# Mutational analysis of an antibody Fv designed against a KTSC domain-containing protein

The target was a KTSC domain-containing protein, possibly represented here by a single domain.

Target sequence: MNLKPVSSSRMNAVGWENNTMFIKFKDGSVYAYMNVSESHYIDFINSPSLGSALARFDKIHPYHRV

Starting Fv: VH: EVQLVQSGGGLVKPGGSLRLSCAASGITVSSYEMSWVRQAPGKGLEWVSVIYAEGNIYYADSVKGRFTISRDNSKNTLYLQMNSLRAEDTAVYYCARGHGSTPASSDLAYWGQGTLVTVSS VL: DIQMTQSPSSLSASVGDRVTITCRASQSTDGALNWYQQKPGKAPKLLIYADDMLESGVPSRFSGSGSETEFTLTISSLHPDDFATYYCQQDGPGFTMTFGQGTKVEIK

Here is the predicted structure of the unmutated complex.
Amino acid sequence: MNLKPVSSSRMNAVGWENNTMFIKFKDGSVYAYMNVSESHYIDFINSPSLGSALARFDKIHPYHRV
Amino acid sequence: EVQLVQSGGGLVKPGGSLRLSCAASGITVSSYEMSWVRQAPGKGLEWVSVIYAEGNIYYADSVKGRFTISRDNSKNTLYLQMNSLRAEDTAVYYCARGHGSTPASSDLAYWGQGTLVTVSS
Amino acid sequence: DIQMTQSPSSLSASVGDRVTITCRASQSTDGALNWYQQKPGKAPKLLIYADDMLESGVPSRFSGSGSETEFTLTISSLHPDDFATYYCQQDGPGFTMTFGQGTKVEIK
């Protein structure tokens, strides 16, 4: 799974596979967000603020560290 | 119910040390982002330090090298060790917890009651 | 580092007034913007997270808006319980965070 680099104050890269969104943070940690449809992932990566979008995702989607 | 109960404040002379405690119930401290935020008398809020669930630690420039955030998981308690205290460190100190455990956001949803630290001759 | 400047620093208003508080960041980041209410002698209370999301238990007369460098907290119709000081806070680079200097809302 290849993560796509992003421009963010806290995130290095994001990716999506099998209804799972992956976030690599600048501290090296990687998190998997479950039950993320492809359309929700596309909305996320097109958000004008990835940090704000992720804060909303944290309230909706289960996640765990990879 | 999440509760953050603080202790350890008081009066200390410049150059002295003090350790603040923030005992948690209803949550496991090591599972969440935990921060210290201070407020000098009559002034606004100032972020001091954070420890993330994975153990990564960050400080405001004003306290780097003098303050140490830590936690004791067996006591479910967050600490702030304050050394080389200065008059400008006089403030009410709050511990606070974010909504989640990732470094995504520092929206501080739960707060302790605050502990006054006075640094005076 | 990011500096957060609130406008106004204080305001006087009457019950029922629409109140608008602005928070401006010194530079654009993708950091989430949060709003807090603080009453004298009490800990801050989270009102708005992620720019515009209402925290559970917070009345719907509070709303957040804005993006990039300019954010706004609006109280659509001021209640007596809303006389307090309001702070914005944004996540900063390096996993830090910054508060605005505060806006005191007083009864007219």

The site comprised loops bearing Ser8, Ser9, Arg10 and Asp27, strands bearing Phe25, Tyr31, Tyr63 and Arg65, and a helical stretch from Leu50 to Lys59. Binder residues are prefixed VH or VL, and unprefixed residues belong to the target. Numbering is sequential along each chain. All structures and binding outcomes were computational predictions rather than measurements.

## VH P103L and VL F95K

Under VH P103L and VL F95K, predicted affinity fell sharply from that of the starting Fv, which remained the current lead. VH Leu103 still touched Phe25 but lacked the proline's Tyr31 contact and backbone hydrogen bond to Arg10. VL Lys95 placed a positive charge near Arg10, replacing a ring that had rested against Arg10, Lys26 and Asp27.

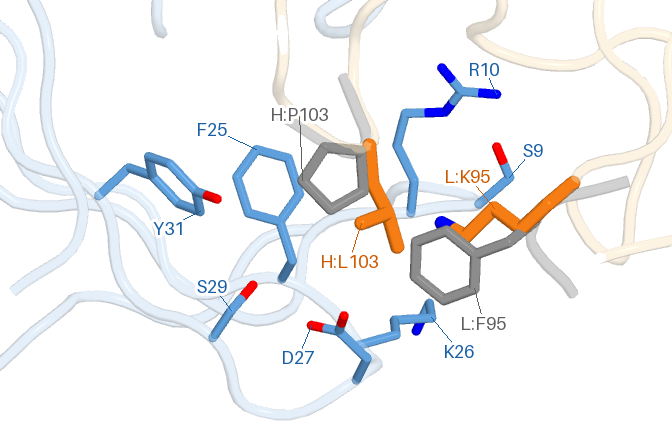
VH P103L and VL F95K near Arg10, Phe25 and Asp27, with old side chains gray, new ones orange and target residues blue. These views use one predicted model apiece and draw its polar contacts as dashes; some don't hold up in repeat predictions, and the text doesn't count them.

## VH Y52R, VH S106K and VL D91E

The VH Y52R, VH S106K and VL D91E variant underperformed the current lead in modelled binding. VH Arg52 exchanged a hydrogen bond to Arg10 for a salt bridge with Asp27. VL Glu91 preserved the salt bridge to Arg10, but VH Lys106 pressed against that arginine, possibly repelling it.

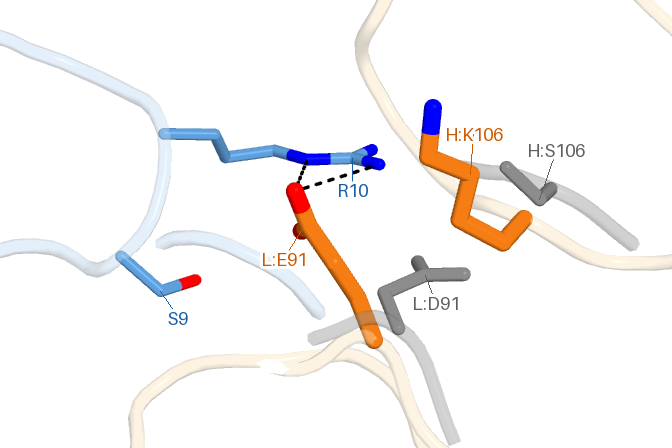
VL D91E and VH S106K with Ser9 and Arg10.

## VH S101P and VH T102N

Once VH S101P and VH T102N were made, the predicted interaction was essentially preserved, and the current lead stood. VH Pro101 traded a backbone hydrogen bond to Tyr63 for packing, while VH Asn102 lost contact with Phe25 but hydrogen-bonded to Tyr33. These exchanges may have balanced.

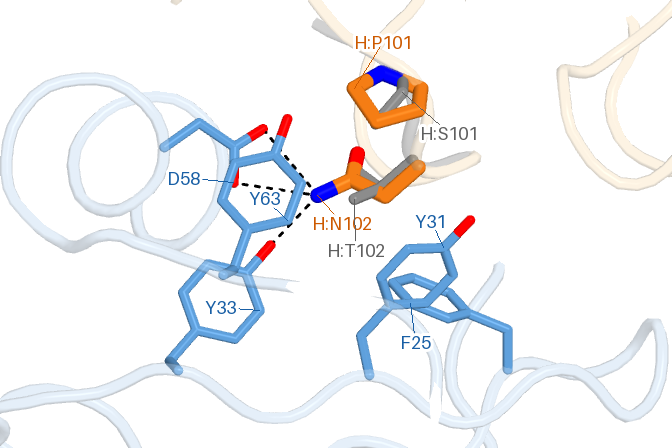
VH T102N and VH S101P with Phe25, Tyr33 and Tyr63.

## VH E33G, VH N56S and VH P103G

Scoring VH E33G, VH N56S and VH P103G suggested much poorer binding. VH position 33 had no stable target contact, and VH Ser56 kept the hydrogen bond to Asp27. VH Gly103 lost the proline's packing against Phe25 and Tyr31 and may also have loosened CDR-H3.

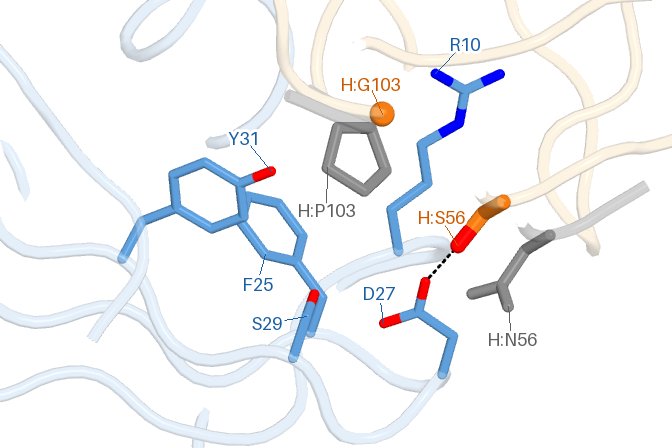
VH P103G and VH N56S with Phe25, Asp27 and Tyr31.

## VH N56K and VL D91K

If VH N56K and VL D91K were made, binding would be expected to suffer severely. VH Lys56 touched Asp27 without the former hydrogen bond. VL Lys91 turned the salt bridge with Arg10 into a pairing of like charges, a plausible penalty.

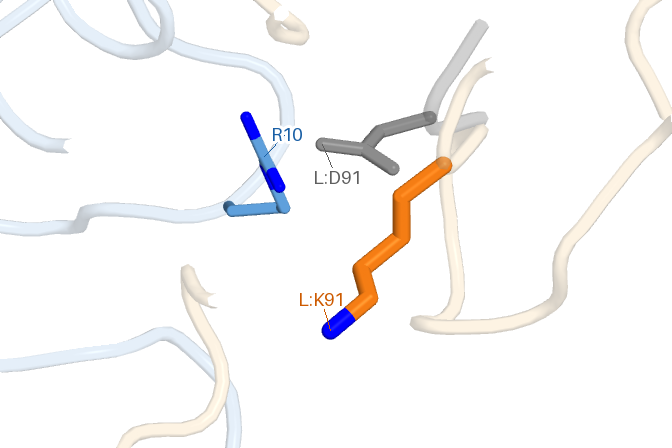
VL D91K beside Arg10.

## VH E54D, VH A104S and VL E55W

Under VH E54D, VH A104S and VL E55W, predicted affinity went up, and this design became the current lead. VH Asp54 kept the salt bridge to Arg65, although it lay near the similarly charged Asp27. VH Ser104 still fitted against Phe25 and Leu54 and added a hydrogen bond to Asp58. VL Trp55 replaced a salt bridge to Lys59 with packing, for which a broad aromatic ring and lysine's long chain are well suited. No mutation could be credited individually.

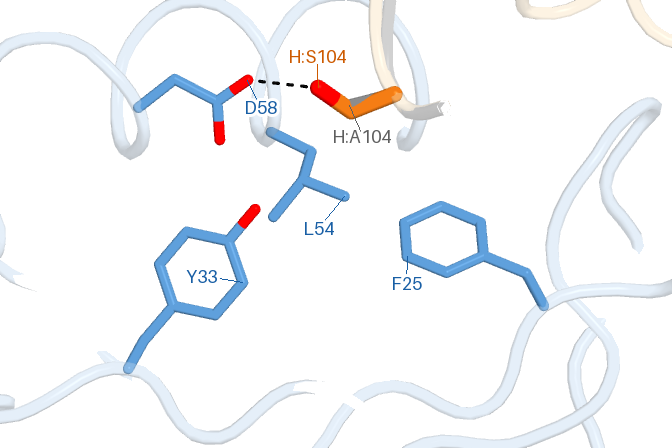
VH A104S with Phe25, Leu54 and Asp58.

## VH S106N and VH A109D

The VH S106N and VH A109D variant outperformed the current lead in computed binding and replaced it. VH position 106 still only grazed Arg10, and VH position 109 made no stable contact. Nearby, VH Asp107 gained a salt bridge to Lys59, while VH Thr102 lost its hydrogen bond to Asp58 and VH Ser105 its packing against Ala55. The benefit may therefore have arisen indirectly, through rearrangement of CDR-H3.

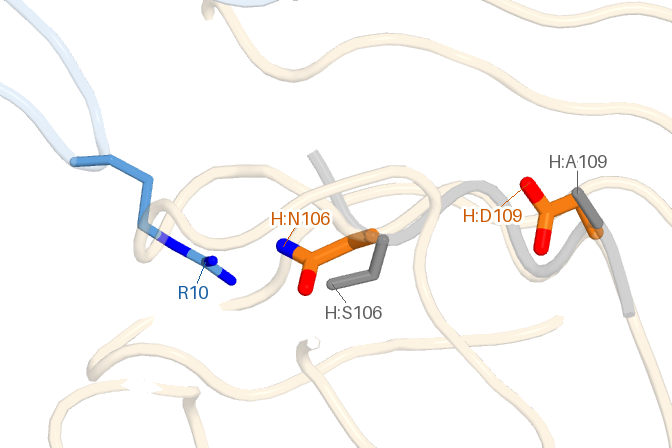
VH S106N and VH A109D with Arg10.

## VH E33I, VH S101P and VL P93E

Once VH E33I, VH S101P and VL P93E were made, the modelled interaction was severely undermined. VH Pro101 lay against Tyr63 instead of hydrogen-bonding to it, and neither of the other positions consistently touched the target. The contacts did not explain so large a decline.

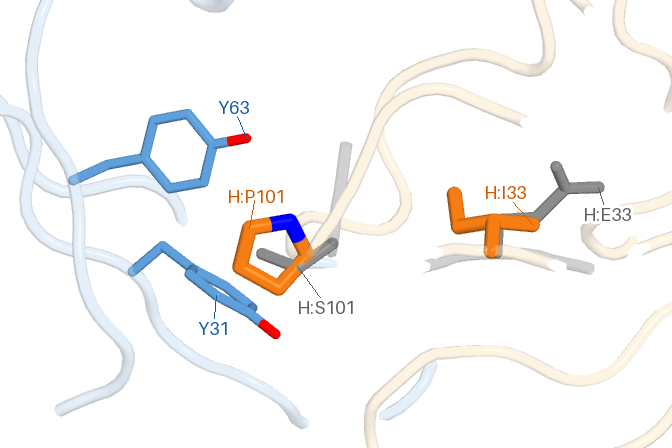
VH S101P and VH E33I with Tyr31 and Tyr63.

## VH S101P and VL P93E

Scoring VH S101P and VL P93E suggested far poorer binding, so the preceding decline had not required VH E33I. Packing by VH Pro101 replaced backbone hydrogen bonds to Tyr31 and Tyr63. VL Pro93, despite lacking stable target contacts, may have helped shape CDR-L3.

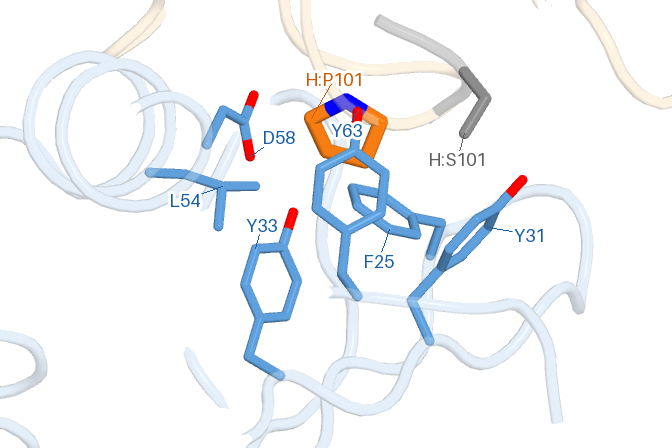
VH S101P with Phe25, Tyr31 and Tyr63.

## VH Y52R, VH S104R and VL G31Y

If VH Y52R, VH S104R and VL G31Y were made, predicted binding would be badly compromised. VH Arg52 lost the hydrogen bond to Arg10, and VH Arg104 left Phe25 while forming a salt bridge with Asp58. Both VH Arg104 and VL Tyr31 brought bulk against Arg10, possibly crowding it.

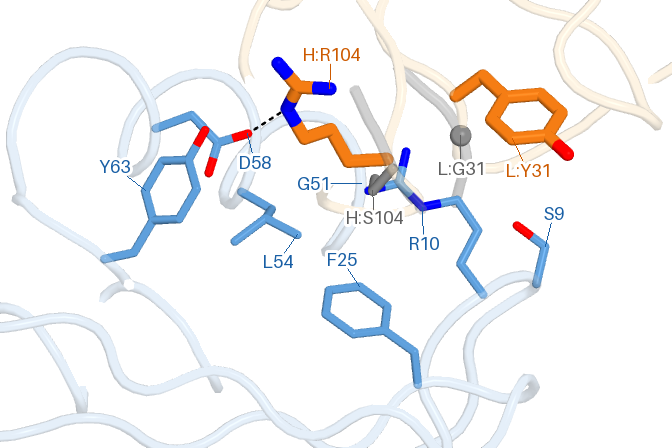
VH S104R and VL G31Y with Arg10, Phe25 and Asp58.

## VH S101P and VL M97W

Under VH S101P and VL M97W, computed affinity dropped steeply. VH Pro101 touched Tyr63 but lost both backbone hydrogen bonds to the target tyrosines. VL position 97 had no persistent target contact, so any effect of the larger tryptophan was presumably internal to the Fv.

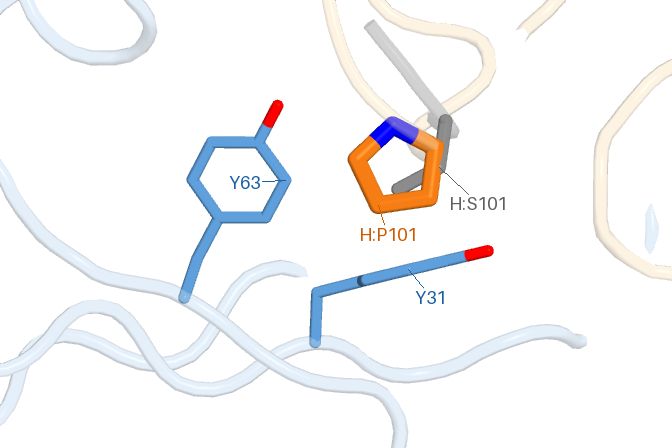
VH S101P beside Tyr31 and Tyr63.

## VH I57T and VH S101P

The VH I57T and VH S101P variant paralleled the current lead in predicted binding and was not adopted. VH Thr57 made no stable contact. VH Pro101 kept the backbone bond to Tyr31, while VH His99 and VH Gly100 gained hydrogen bonds to Tyr63. Proline could thus be tolerated here, which cast suspicion on VL P93E and VL M97W in the earlier declines, although neither was tested alone.

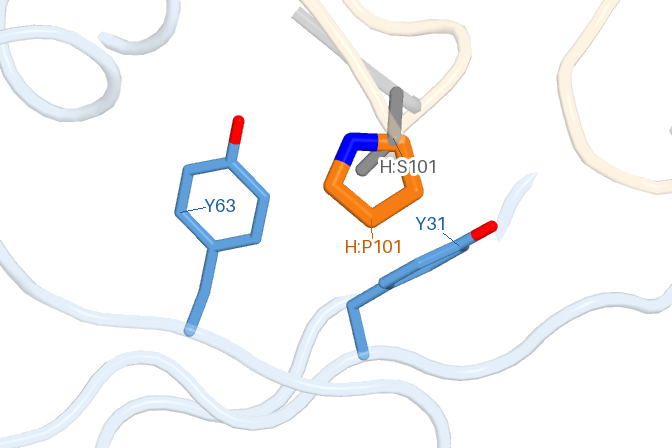
VH S101P with Tyr31 and Tyr63.

## VL D30S and VL F95M

Once VL D30S and VL F95M were made, the predicted interaction was greatly weakened. VL Asp30 had hydrogen-bonded to Ser8, Ser9 and the backbone of Ser9 and Gly51, a side-chain network that the shorter serine did not reproduce. VL Met95 still touched Arg10 and Asp27 but no longer Lys26.

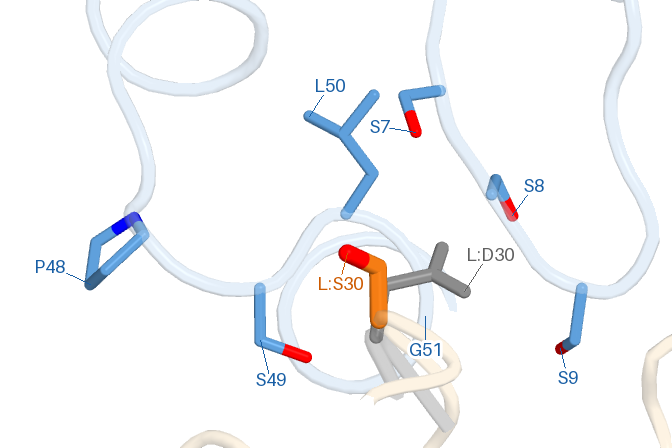
VL D30S with Ser8, Ser9, Ser49 and Gly51.

## VH P103W and VL W55Y

Scoring VH P103W and VL W55Y suggested much weaker binding. VH Trp103 reached Asp27 and Ser29, but both it and VH Thr102 lost contact with Tyr31, suggesting a shifted loop. The smaller ring of VL Tyr55 no longer rested against Lys59.

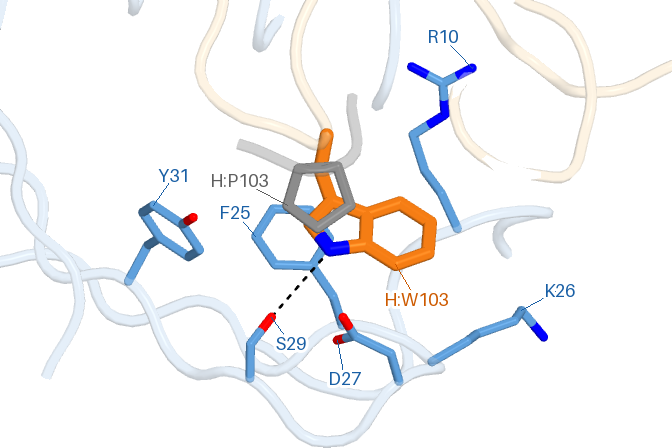
VH P103W with Arg10, Asp27, Ser29 and Tyr31.

## VH Y52D, VH S105N and VL G31E

If VH Y52D, VH S105N and VL G31E were made, binding would be expected to deteriorate greatly. VL Glu31 added a salt bridge to Arg10, and VH Asn105 a hydrogen bond to the Gly51 backbone. These apparently did not offset the hydrogen bonds lost from VH position 52 and VL Gly92 to Arg10, and from VH Asn56 to Asp27.

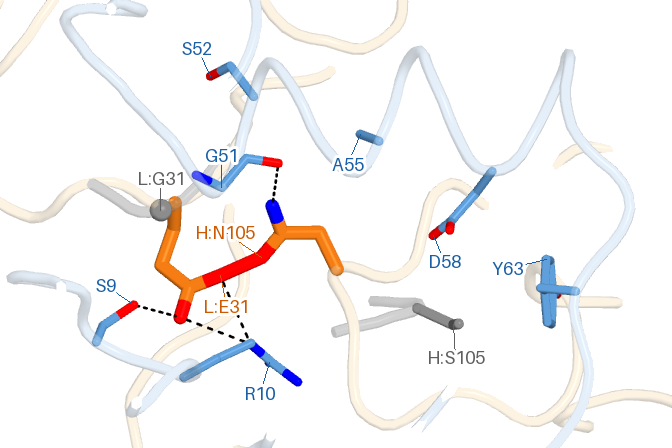
VL G31E and VH S105N with Ser9, Arg10 and Gly51.

## VL D30S and VL D91W

Under VL D30S and VL D91W, modelled affinity went down sharply. VL Ser30 again lacked the hydrogen bonds to Ser8 and Ser9. VL Trp91 lay against Arg10 and Gly51 but offered the arginine no countercharge.

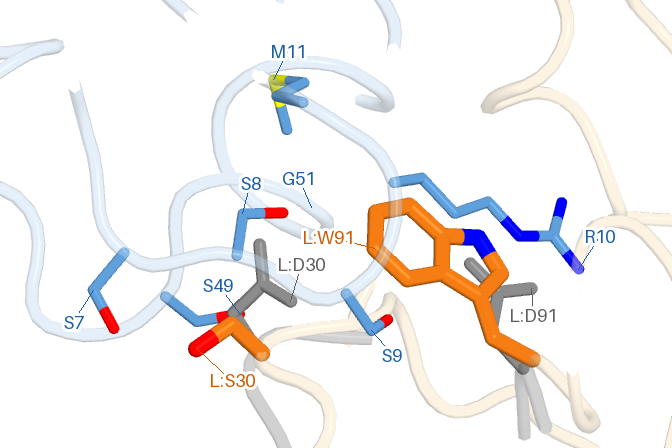
VL D30S and VL D91W with Ser8, Ser9, Arg10 and Gly51.

## VL D30H, VL A32V and VL D91L

The VL D30H, VL A32V and VL D91L variant fell far short of the current lead in predicted binding. VL His30 engaged Ser7 and the Pro48 backbone instead of Ser8 and Ser9, and VL Leu91 touched Arg10 without a salt bridge. New packing of VL Val32 against Gly51 apparently did not compensate.

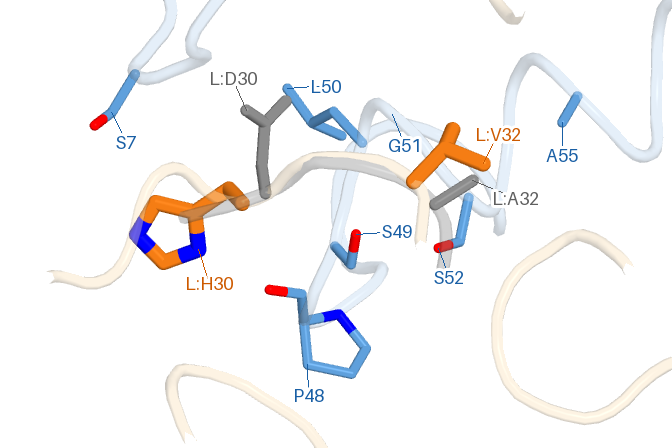
VL D30H and VL A32V with Ser7, Pro48 and Gly51.

## VH D54R and VH P103W

Once VH D54R and VH P103W were made, the computed interaction was strongly undermined. VH Arg54 paired with Asp27 but presented a like charge to its former partner, Arg65. VH Trp103 again lost Tyr31, and VH Ser104 lost Phe25, consistent with a poorer fit on the aromatic surface.

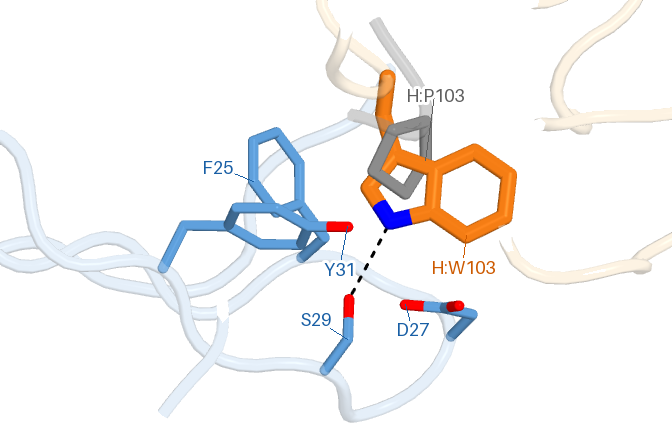
VH P103W with Phe25, Asp27, Ser29 and Tyr31.

## Final design and interface preferences

The best design carried VH E54D, VH A104S, VH S106N, VH A109D and VL E55W. It was predicted to bind far better than the starting Fv, with a confidently modelled interface.

Final Fv: VH: EVQLVQSGGGLVKPGGSLRLSCAASGITVSSYEMSWVRQAPGKGLEWVSVIYADGNIYYADSVKGRFTISRDNSKNTLYLQMNSLRAEDTAVYYCARGHGSTPSSNDLDYWGQGTLVTVSS VL: DIQMTQSPSSLSASVGDRVTITCRASQSTDGALNWYQQKPGKAPKLLIYADDMLWSGVPSRFSGSGSETEFTLTISSLHPDDFATYYCQQDGPGFTMTFGQGTKVEIK

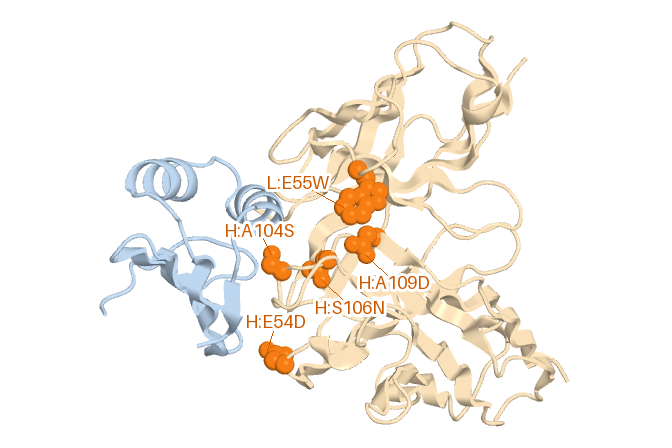
The final complex, with the target pale blue, the binder pale orange and the mutated side chains as orange spheres.

Because mutations were made in groups, preferences at single positions remained inferences. The predictions favored surrounding Arg10 with an acid at VL 91, a hydrogen-bonding tyrosine at VH 52 and a phenylalanine at VL 95, while VL Asp30 engaged Ser8, Ser9 and Gly51. Against Phe25, Tyr31 and Tyr63, they favored compact CDR-H3 residues, notably VH Pro103 and a small side chain at VH 104, with some latitude at VH 101 and VH 102. Elsewhere, an acid at VH 54 suited Arg65, VL Asp52 paired with Arg56, and VH Asp107 and VL Trp55 supplied charge and packing for Lys59.

The predictions disfavored designs that placed positive charge near Arg10 or Arg65, removed the acids at VL 30 or VL 91, replaced VH Pro103, or enlarged VL Gly31. They also supported retaining VL Pro93 and VL Met97 despite their lack of stable target contacts.